# Shaping a minibinder against a PhoU family protein

The surface this binder covers is mostly helical, with a stretch of nonpolar side chains bordered by arginines. It belongs to a phosphate signaling complex PhoU family protein from Mycobacteroides abscessus.

Target sequence: MLALQAPVASELRAVVATIHIVGNIDRMAGLAANVGRMALRESPRVTLPGDVRDLVVEMSLAAGHSAQNARCAIERGDPLFARQMEQEDGRMNILHRELFEVVMQPRWPHGCAAAADLVLIGRFYERFADHAVDIARQVYFQATGDHMAPLPQSH

Starting minibinder, 71 residues: MKKIDEKTAKKKHKELKKLSKKQKKELAKLLNKAGLDDAEEFVKMIDEDDLSSEEQITFFSILYKILKSIA

The two are predicted to dock like this:
């Protein structure tokens, strides 16, 4: 009679965390698909100068690392990875800010459409990493019963 | 390109959130004609609740530069 028995607190936390984790994975998949779609377009705008290309590559590597850490956190149930992933999100935020500085330079030579594309790409990578951190918060909650303390000045 | 300041970006964001769904679709069509292939994704940023001040400044600076170019 499962409907007549409340699950124990750890089983309820697992159900709640799983629902949120699946949602975050689904959103991450959509963000990756958006980046892939933009990369496959034939466009001179995706022929990026070296410093912009290097920033985009660094953001892609940071996103990939965050996804790998989220997978490990899920597999291990280890709240330590949650703290590490929050620190990695700080690096993504730095890279994202640097991309905006390049795009908004006074003599941006690639036109407004390329600038808009890069704003979208930067947004997609930053949100991808944010969802990976949200997975870490759910793993932390599942493991401890507590919410991970947020970084100062975050949402 | 020229940055708008943070207070102006917040004001513009609030004003653009008032656009109807239909008006946002027309804005996306206008931006697409101006060369923005992913105009619908760009316009969706108007509805984002989690934009940082830097994201708002960058987004609206670019948006208004494009709109001026087609005016």
């Amino acid at each position: 009679m499962l409907a007549l028995q409340a699950p124990v607190a750890s089983e309820l936390r697992a159900v709640v965390a799983t629902i949120h984790i699946v949602g975050n994975i689904d959103r991450m998949a959509g963000l990756a698909a958006n980046v892939g779609r933009m990369a496959l377009r034939e466009s001179p705008r995706v022929t990026l100068p070296g410093d912009v290309r290097d920033l985009v590559v660094e953001m892609s590597l940071a996103a990939g690392h965050s996804a790998q850490n989220a997978r490990c956190a899920i597999e291990r149930g280890d709240p330590l990875f949650a703290r590490q992933m929050e620190q990695e999100d700080g690096r993504m935020n730095i890279l994202h800010r640097e991309l905006f500085e390049v795009v908004m330079q006074p003599r941006w030579p690639h036109g407004c459409a390329a600038a808009a594309d890069l704003v979208l790409i930067g947004r997609f990578y930053e949100r991808f990493a944010d969802h990976a951190v949200d997975i870490a918060r759910q793993v932390y909650f599942q493991a401890t019963g507590d919410h991970m303390a947020p970084l100062p000045q975050s949402h | 390109m020229k940055k708008i300041d943070e207070k102006t970006a917040k004001k513009k964001h609030k004003e653009l959130k008032k656009l109807s769904k239909k008006q946002k679709k027309e804005l996306a069509k206008l931006l697409n004609k101006a060369g923005l292939d992913d105009a619908e994704e760009f316009v969706k940023m108007i509805d984002e609740d989690d934009l940082s001040s830097e994201e708002q400044i960058t987004f609206f600076s670019i948006l208004y530069k494009i709109l001026k170019s087609i005016a």

At the outset, the binder's helices 3 and 4 lie across the target's Phe100, Met104, Ala116, Val119 and Leu120, while its acidic loops approach Arg37, Arg41, Arg45, Arg123 and Arg127. All structures and binding effects described here come from prediction, and none has been measured. Every edit is to the binder, and each variant is built on and compared with the best design so far.

## The binder's helices 3 and 4

What happens when helix 3 takes F42R and M45I together? The pair is predicted to destabilize the complex severely. The binder's Phe42 rests on the target's Ala116, Val119 and Leu120, and Met45 on Val119 and Arg123, but the variant has no reliable bound arrangement. Burying a charge on this nonpolar patch is probably costly, although the shorter, branched isoleucine may share the blame.

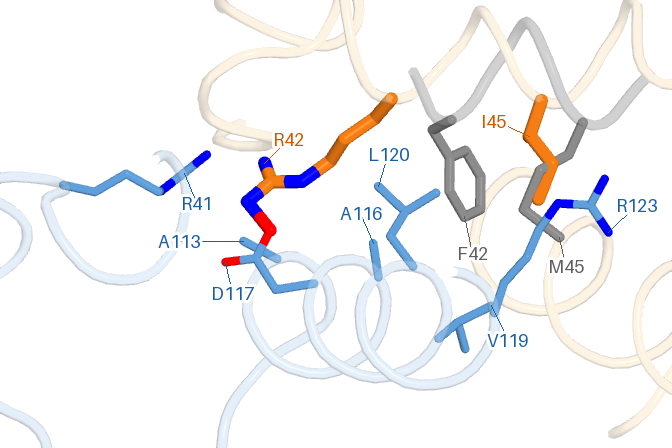
F42R and M45I near the target's Ala116, Val119, Leu120 and Arg123, with old side chains gray, new ones orange and target residues blue. Each close-up shows one of several predicted models, with close polar atoms joined by dashes; the text counts only contacts that most of the models share.

How do S61T and I62V in helix 4 fare? They are predicted to stabilize the complex, and both are carried forward. Threonine keeps serine's contact with the target's Met104, adding a methyl group, while valine stays on Ala115 and Ala116 but no longer reaches Val119. The fit may be snugger, though neither edit can be credited alone.

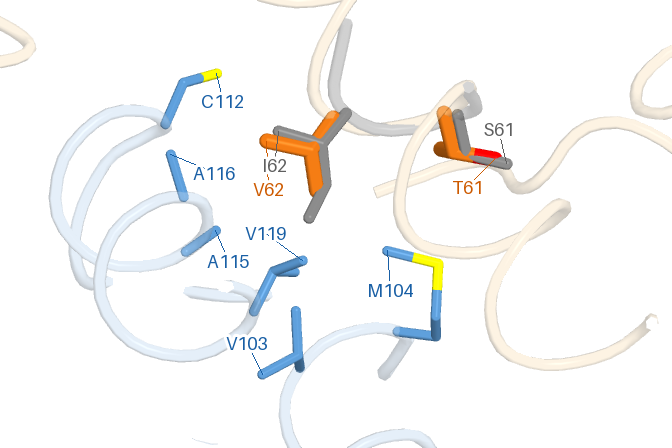
S61T and I62V beside the target's Met104, Ala115, Ala116 and Val119.

What about F59L, in the same helix? It is predicted to destabilize the complex. Leucine sits against the target's Val119, which phenylalanine only grazes, yet the binder's Glu48 and Leu51 stop packing against the target's Arg123, and Glu54 leaves Phe100. The aromatic ring may help hold the surrounding binder in shape.

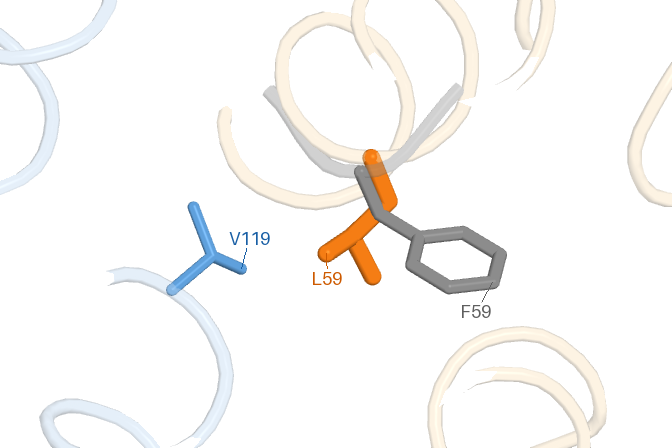
F59L next to the target's Val119.

## The loops and their flanking helices

Does D37E, in the loop before helix 3, make a difference? Predicted stability is essentially unchanged, and aspartate stays. Either acid lies against the target's Arg41 and forms a salt bridge with it, so the extra length seems to matter little.

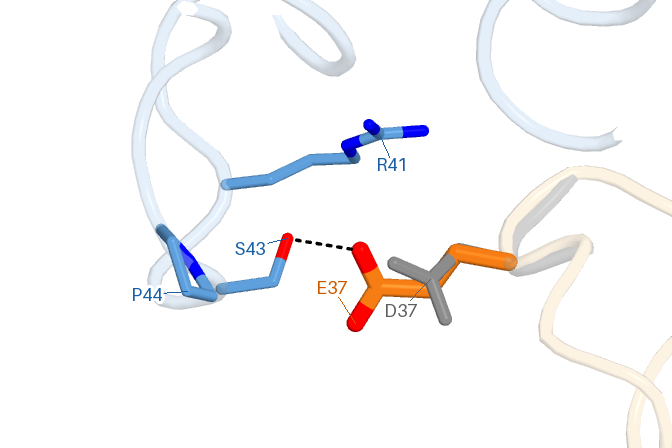
D37E with the target's Arg41, Ser43 and Pro44.

What follows from combining L36M in that loop with V62S in helix 4? A large destabilization of the complex is predicted. The binder's Leu36 and Val62 both touch the target's Ala116, and Val62 also covers Ala115; with the edits, no dependable pose emerges. A small polar serine plausibly leaves these alanines poorly covered, but methionine's part cannot be separated out.

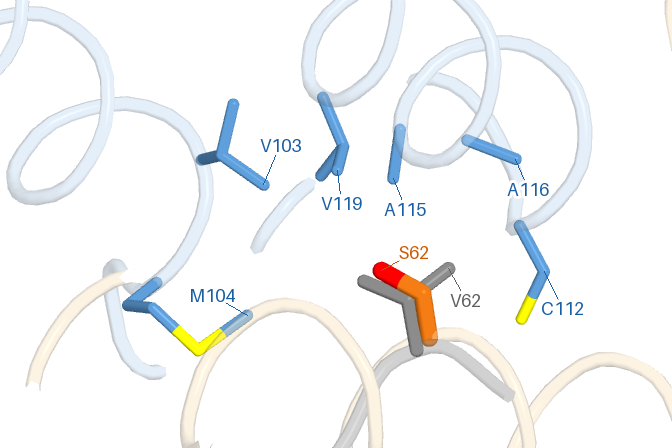
V62S near the target's Ala115 and Ala116, with the variant laid onto the earlier design's pose.

How does helix 4 respond to E55S? The complex is predicted to be about as stable as before, and the edit is not adopted. Glutamate lies against the target's His96 and Phe100 and pairs with Arg123, whereas serine merely brushes His96 and Phe100. The salt bridge appears dispensable, perhaps because the binder's Glu48 and Asp50 also pair with Arg123.

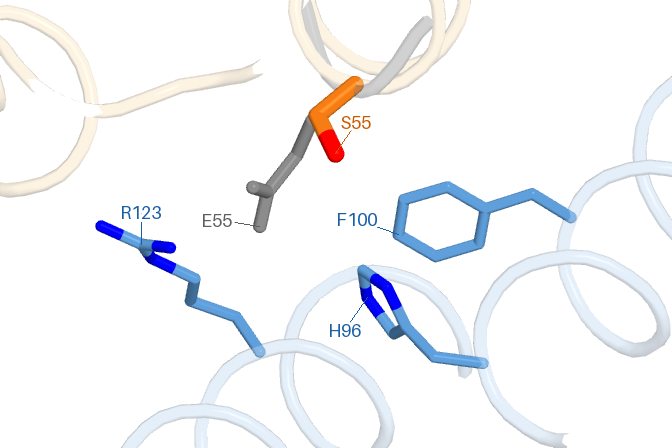
E55S facing the target's His96, Phe100 and Arg123.

What does the charge reversal E41R do in helix 3? It is predicted to destabilize the complex strongly. Arginine retains glutamate's packing on the target's Leu120 and Phe124 and even adds a hydrogen bond to Asn34. However, it also presses against the target's Arg37, and repulsion between the positive charges likely outweighs the new contacts.

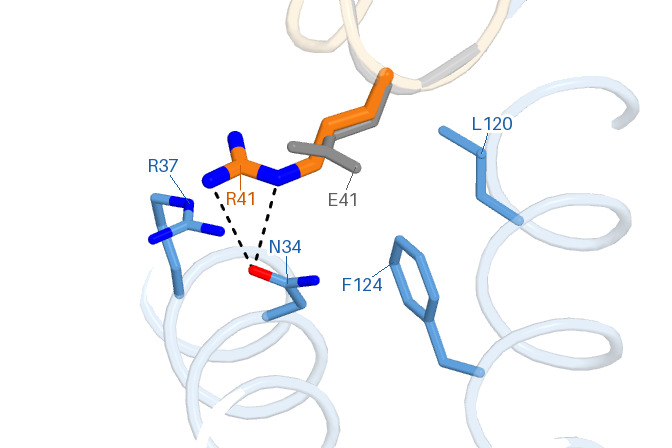
E41R among the target's Asn34, Arg37, Leu120 and Phe124.

And D50Y, in the loop between helices 3 and 4? This edit is predicted to destabilize the complex. Aspartate forms salt bridges with the target's Arg123 and Arg127, while tyrosine finds no lasting partner, and the binder's Leu51 slips off Arg123. A compact acid seems better suited to these arginines than a neutral ring.

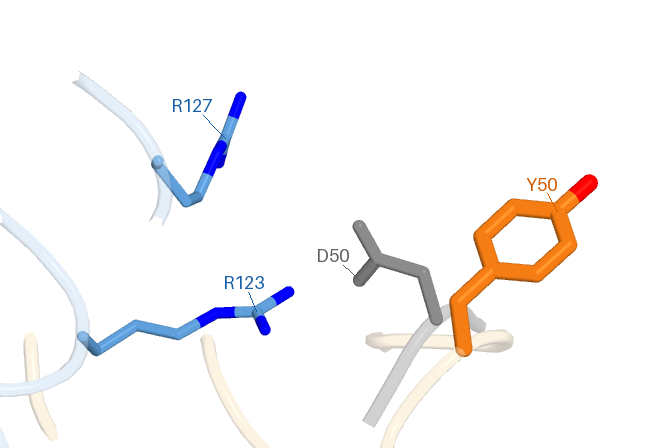
D50Y beside the target's Arg123 and Arg127.

What comes of pairing F42V in helix 3 with E48W in the following loop? Together they are predicted to destabilize the complex greatly. Valine offers less surface to the target's Ala116, Val119 and Leu120, and tryptophan cannot reproduce glutamate's salt bridges with Arg123 and Arg127. Either loss could matter, but the variant's placement is too uncertain to assign contacts.

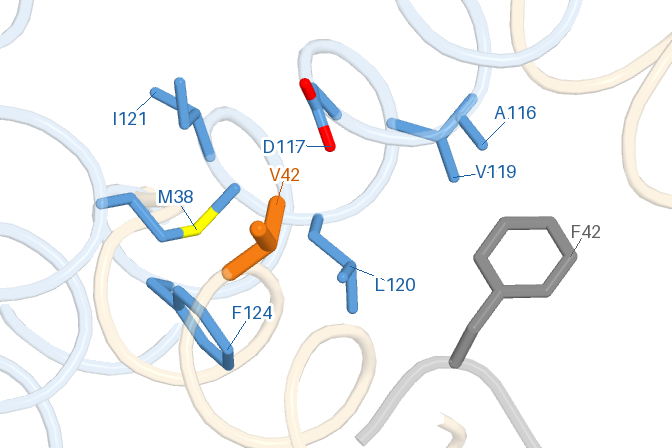
F42V near the target's Ala116, Val119 and Leu120, with the variant laid onto the earlier design's pose.

## Helix 4 and the binder's C-terminus

What is the effect of E55K with I66F, both in helix 4? The prediction is a sharply destabilized complex, with no well-defined binding geometry. Lysine would bring positive charge toward the target's Arg123, and phenylalanine would add bulk where isoleucine meets Cys112. Since serine is tolerated at binder position 55, repulsion or crowding is a likelier cause than the missing acid.

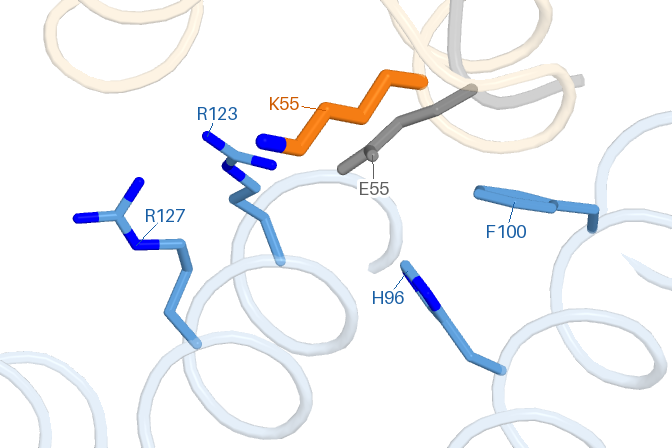
E55K near the target's His96, Phe100 and Arg123, with the variant laid onto the earlier design's pose.

Does A71Q, at the binder's C-terminus, change anything? It is predicted to stabilize the complex and joins the best design so far. Neither alanine nor glutamine makes steady contact with the target. Elsewhere, the binder's Asn32 gains a backbone hydrogen bond to the target's Arg45, and Glu48 loses its salt bridge with Arg127. These distant shifts do not clearly explain the gain.

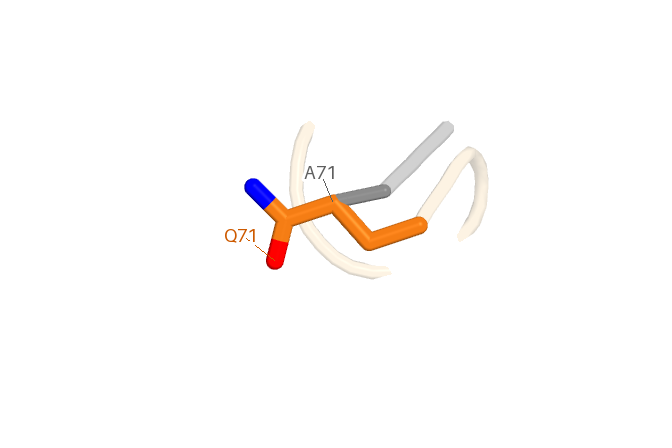
A71Q, with no target residue close enough to be drawn.

How does T58M in helix 4 turn out? Methionine is predicted to stabilize the complex, so it is kept. Threonine touches the target's Phe100 and Met104; the longer, flexible side chain holds these and reaches Val103 and Val119, apparently filling nonpolar space between target helices. The binder's Ile57 also settles on Phe100 as Glu55 leaves it, and Leu36 meets the target's Ala113.

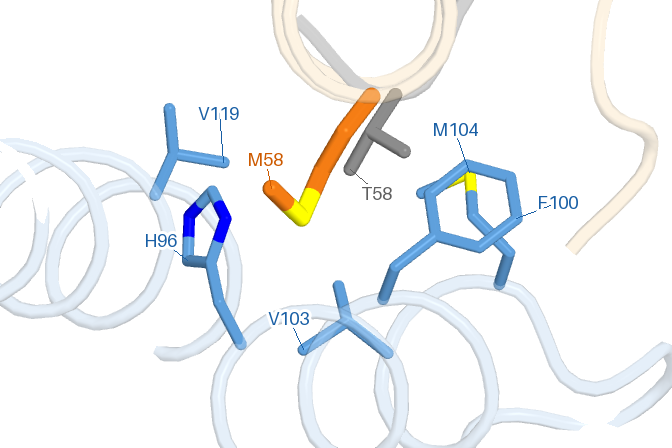
T58M among the target's Phe100, Val103, Met104 and Val119.

## Around the nonpolar patch and its arginine rim

What does adding a hydroxyl through F42Y do in helix 3? The edit is predicted to destabilize the complex. Tyrosine covers the same target residues, Ala116, Val119 and Leu120, but the binder's Asn32 and Asp37 lose their bonds to the target's Arg45. The polar group may sit poorly in these nonpolar surroundings and nudge the binder aside.

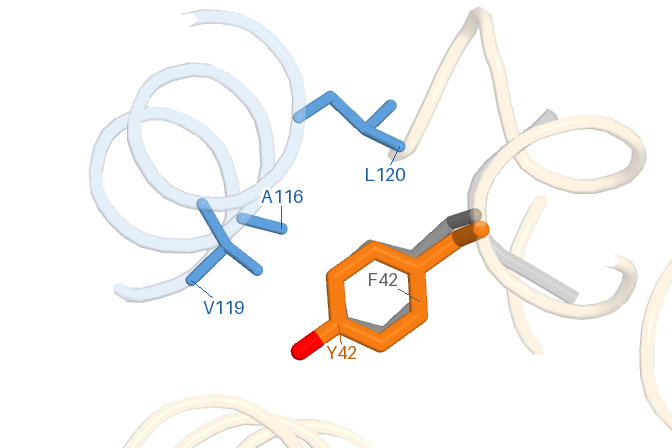
F42Y against the target's Ala116, Val119 and Leu120.

How do G35S, in the loop before helix 3, and F59Y, in helix 4, fare together? They leave predicted stability about level and are not carried forward. Serine, like glycine, only skims the target near Arg45 and Ala113, and tyrosine preserves the contact that phenylalanine now makes with Val119. This fits a preference for a ring at binder position 59, though opposing effects could be cancelling.

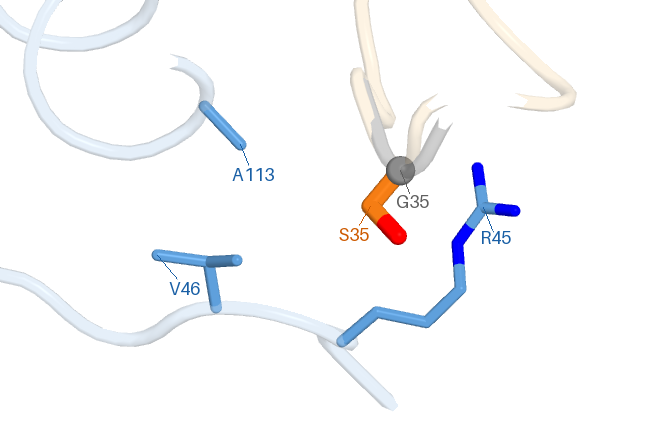
G35S near the target's Arg45, Val46 and Ala113.

What if helix 3 takes F42L? The complex is predicted to be destabilized. Leucine keeps the target's Ala116 and Leu120 but falls short of Val119. The binder's Val62 picks up that contact, while Asn32 and Asp37 lose hydrogen bonds to the target's Arg45. Taken with the tyrosine result, this suggests the site favors both phenylalanine's size and its lack of polarity.

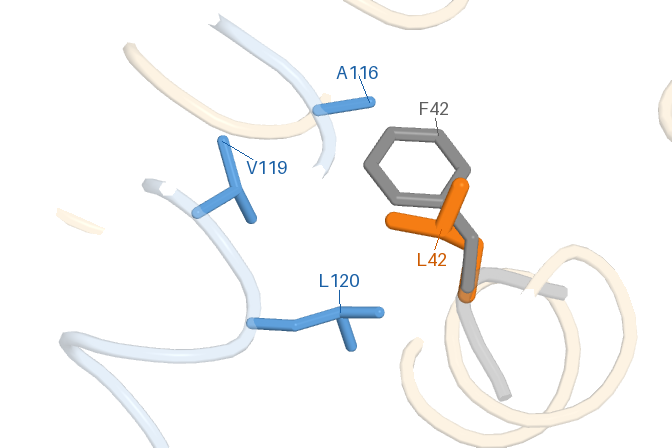
F42L against the target's Ala116, Val119 and Leu120.

Where does E54L in helix 4 lead? It is predicted to destabilize the complex. Leucine lies against the target's Arg97 and Phe100 as glutamate does, but cannot form the salt bridge with Arg97, and hydrogen bonds to the target's Arg45 disappear too. Glutamate probably suits this spot because it supplies charge as well as packing.

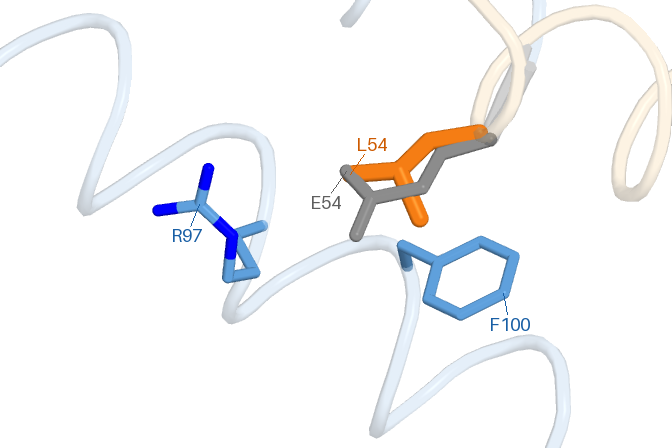
E54L beside the target's Arg97 and Phe100.

What is the result of D37Q, in the loop before helix 3? Destabilization of the complex is predicted. In the best design so far, aspartate forms a salt bridge with the target's Arg45 and hydrogen bonds to its backbone. Glutamine loses these and keeps only the packing on Arg41. Because the similarly sized glutamate was tolerated earlier, charge looks more important than length.

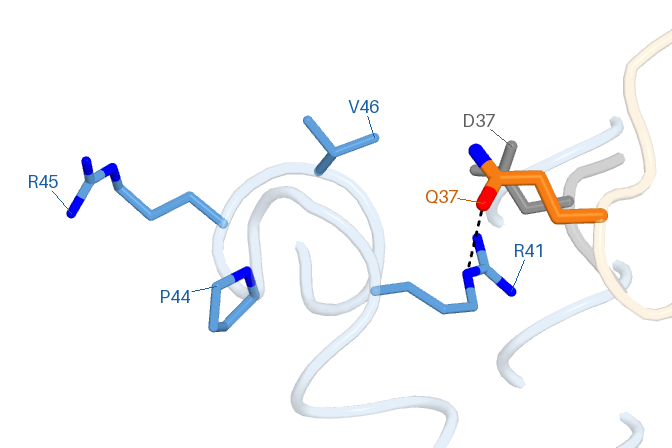
D37Q with the target's Arg41, Pro44, Arg45 and Val46.

How does L51E behave in the loop leading into helix 4? It is predicted to destabilize the complex substantially. Leucine leans on the target's Arg123, whereas glutamate hardly reaches it and forms no salt bridge. Contacts with the target's Arg45 and Ala113 also fall away. Leucine may brace this already acidic loop, and arginine's long side chain can evidently serve as a packing surface.

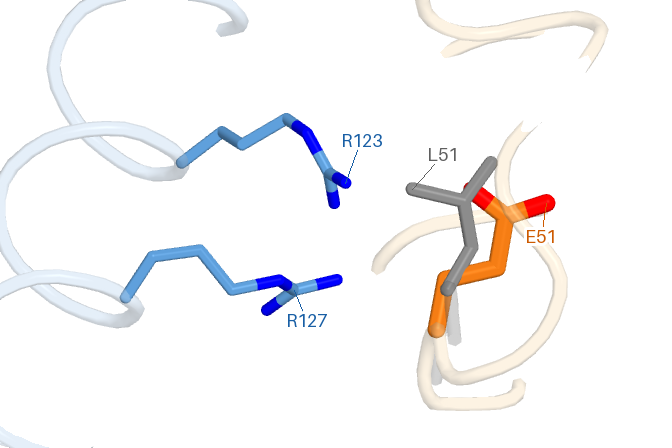
L51E near the target's Arg123 and Arg127.

What does M45E do in helix 3? A major destabilization of the complex is predicted. Methionine spans the target's Val119, Leu120 and Arg123, while the glutamate variant yields no trustworthy pose. Even with an arginine nearby, placing a carboxylate against valine and leucine probably costs too much in lost hydration.

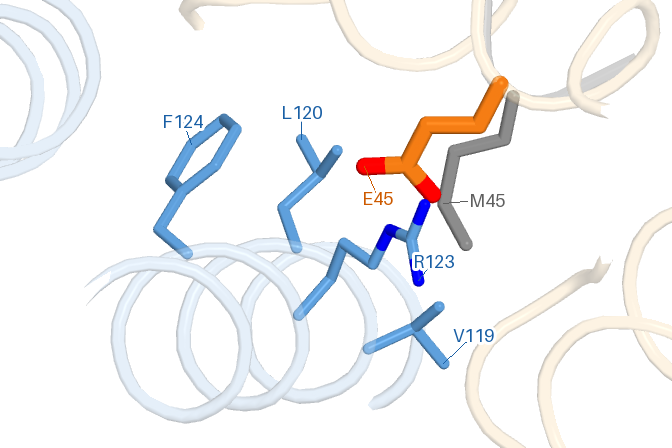
M45E near the target's Val119, Leu120 and Arg123, with the variant laid onto the earlier design's pose.

## The interface as a whole

The best design overall carries T58M, S61T, I62V and A71Q. It is predicted to form a far more stable complex than the starting design, and its interface is modelled with confidence.

Final sequence: MKKIDEKTAKKKHKELKKLSKKQKKELAKLLNKAGLDDAEEFVKMIDEDDLSSEEQIMFFTVLYKILKSIQ

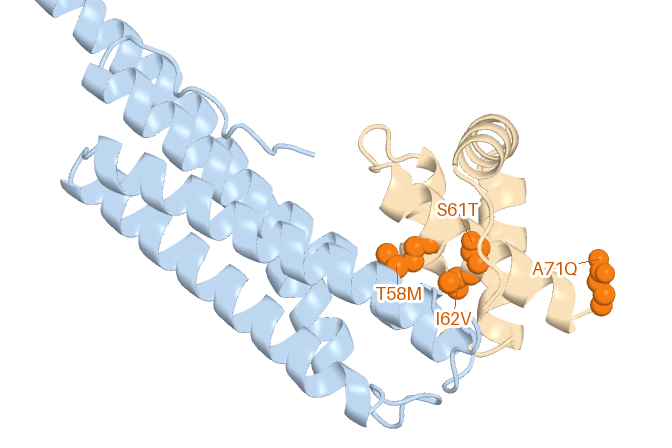
The whole final complex, with the target pale blue, the binder pale orange and side chains that differ from the start as orange spheres.

The predictions favor a closely fitted nonpolar center. The target's Ala116, Val119 and Leu120 are best served by phenylalanine at binder position 42, with methionine alongside at 45. Methionine at 58 reaches across the target's Phe100, Val103, Met104 and Val119. The binder's Thr61 and Val62 are favored as a pair, and an aromatic ring seems preferable at 59. Gln71 is favored for reasons the contacts leave unclear.

Around the rim, the predictions favor acids at binder positions 37, 50 and 54, facing the target's Arg41 and Arg45, Arg123 and Arg127, and Arg97, respectively. The acid at 55 is optional, and position 51 prefers leucine even beside an arginine. The changes to avoid are added charge or polarity in the center, a smaller side chain at 42, an acid at 45 or 51, and a positive charge at 41 next to the target's Arg37.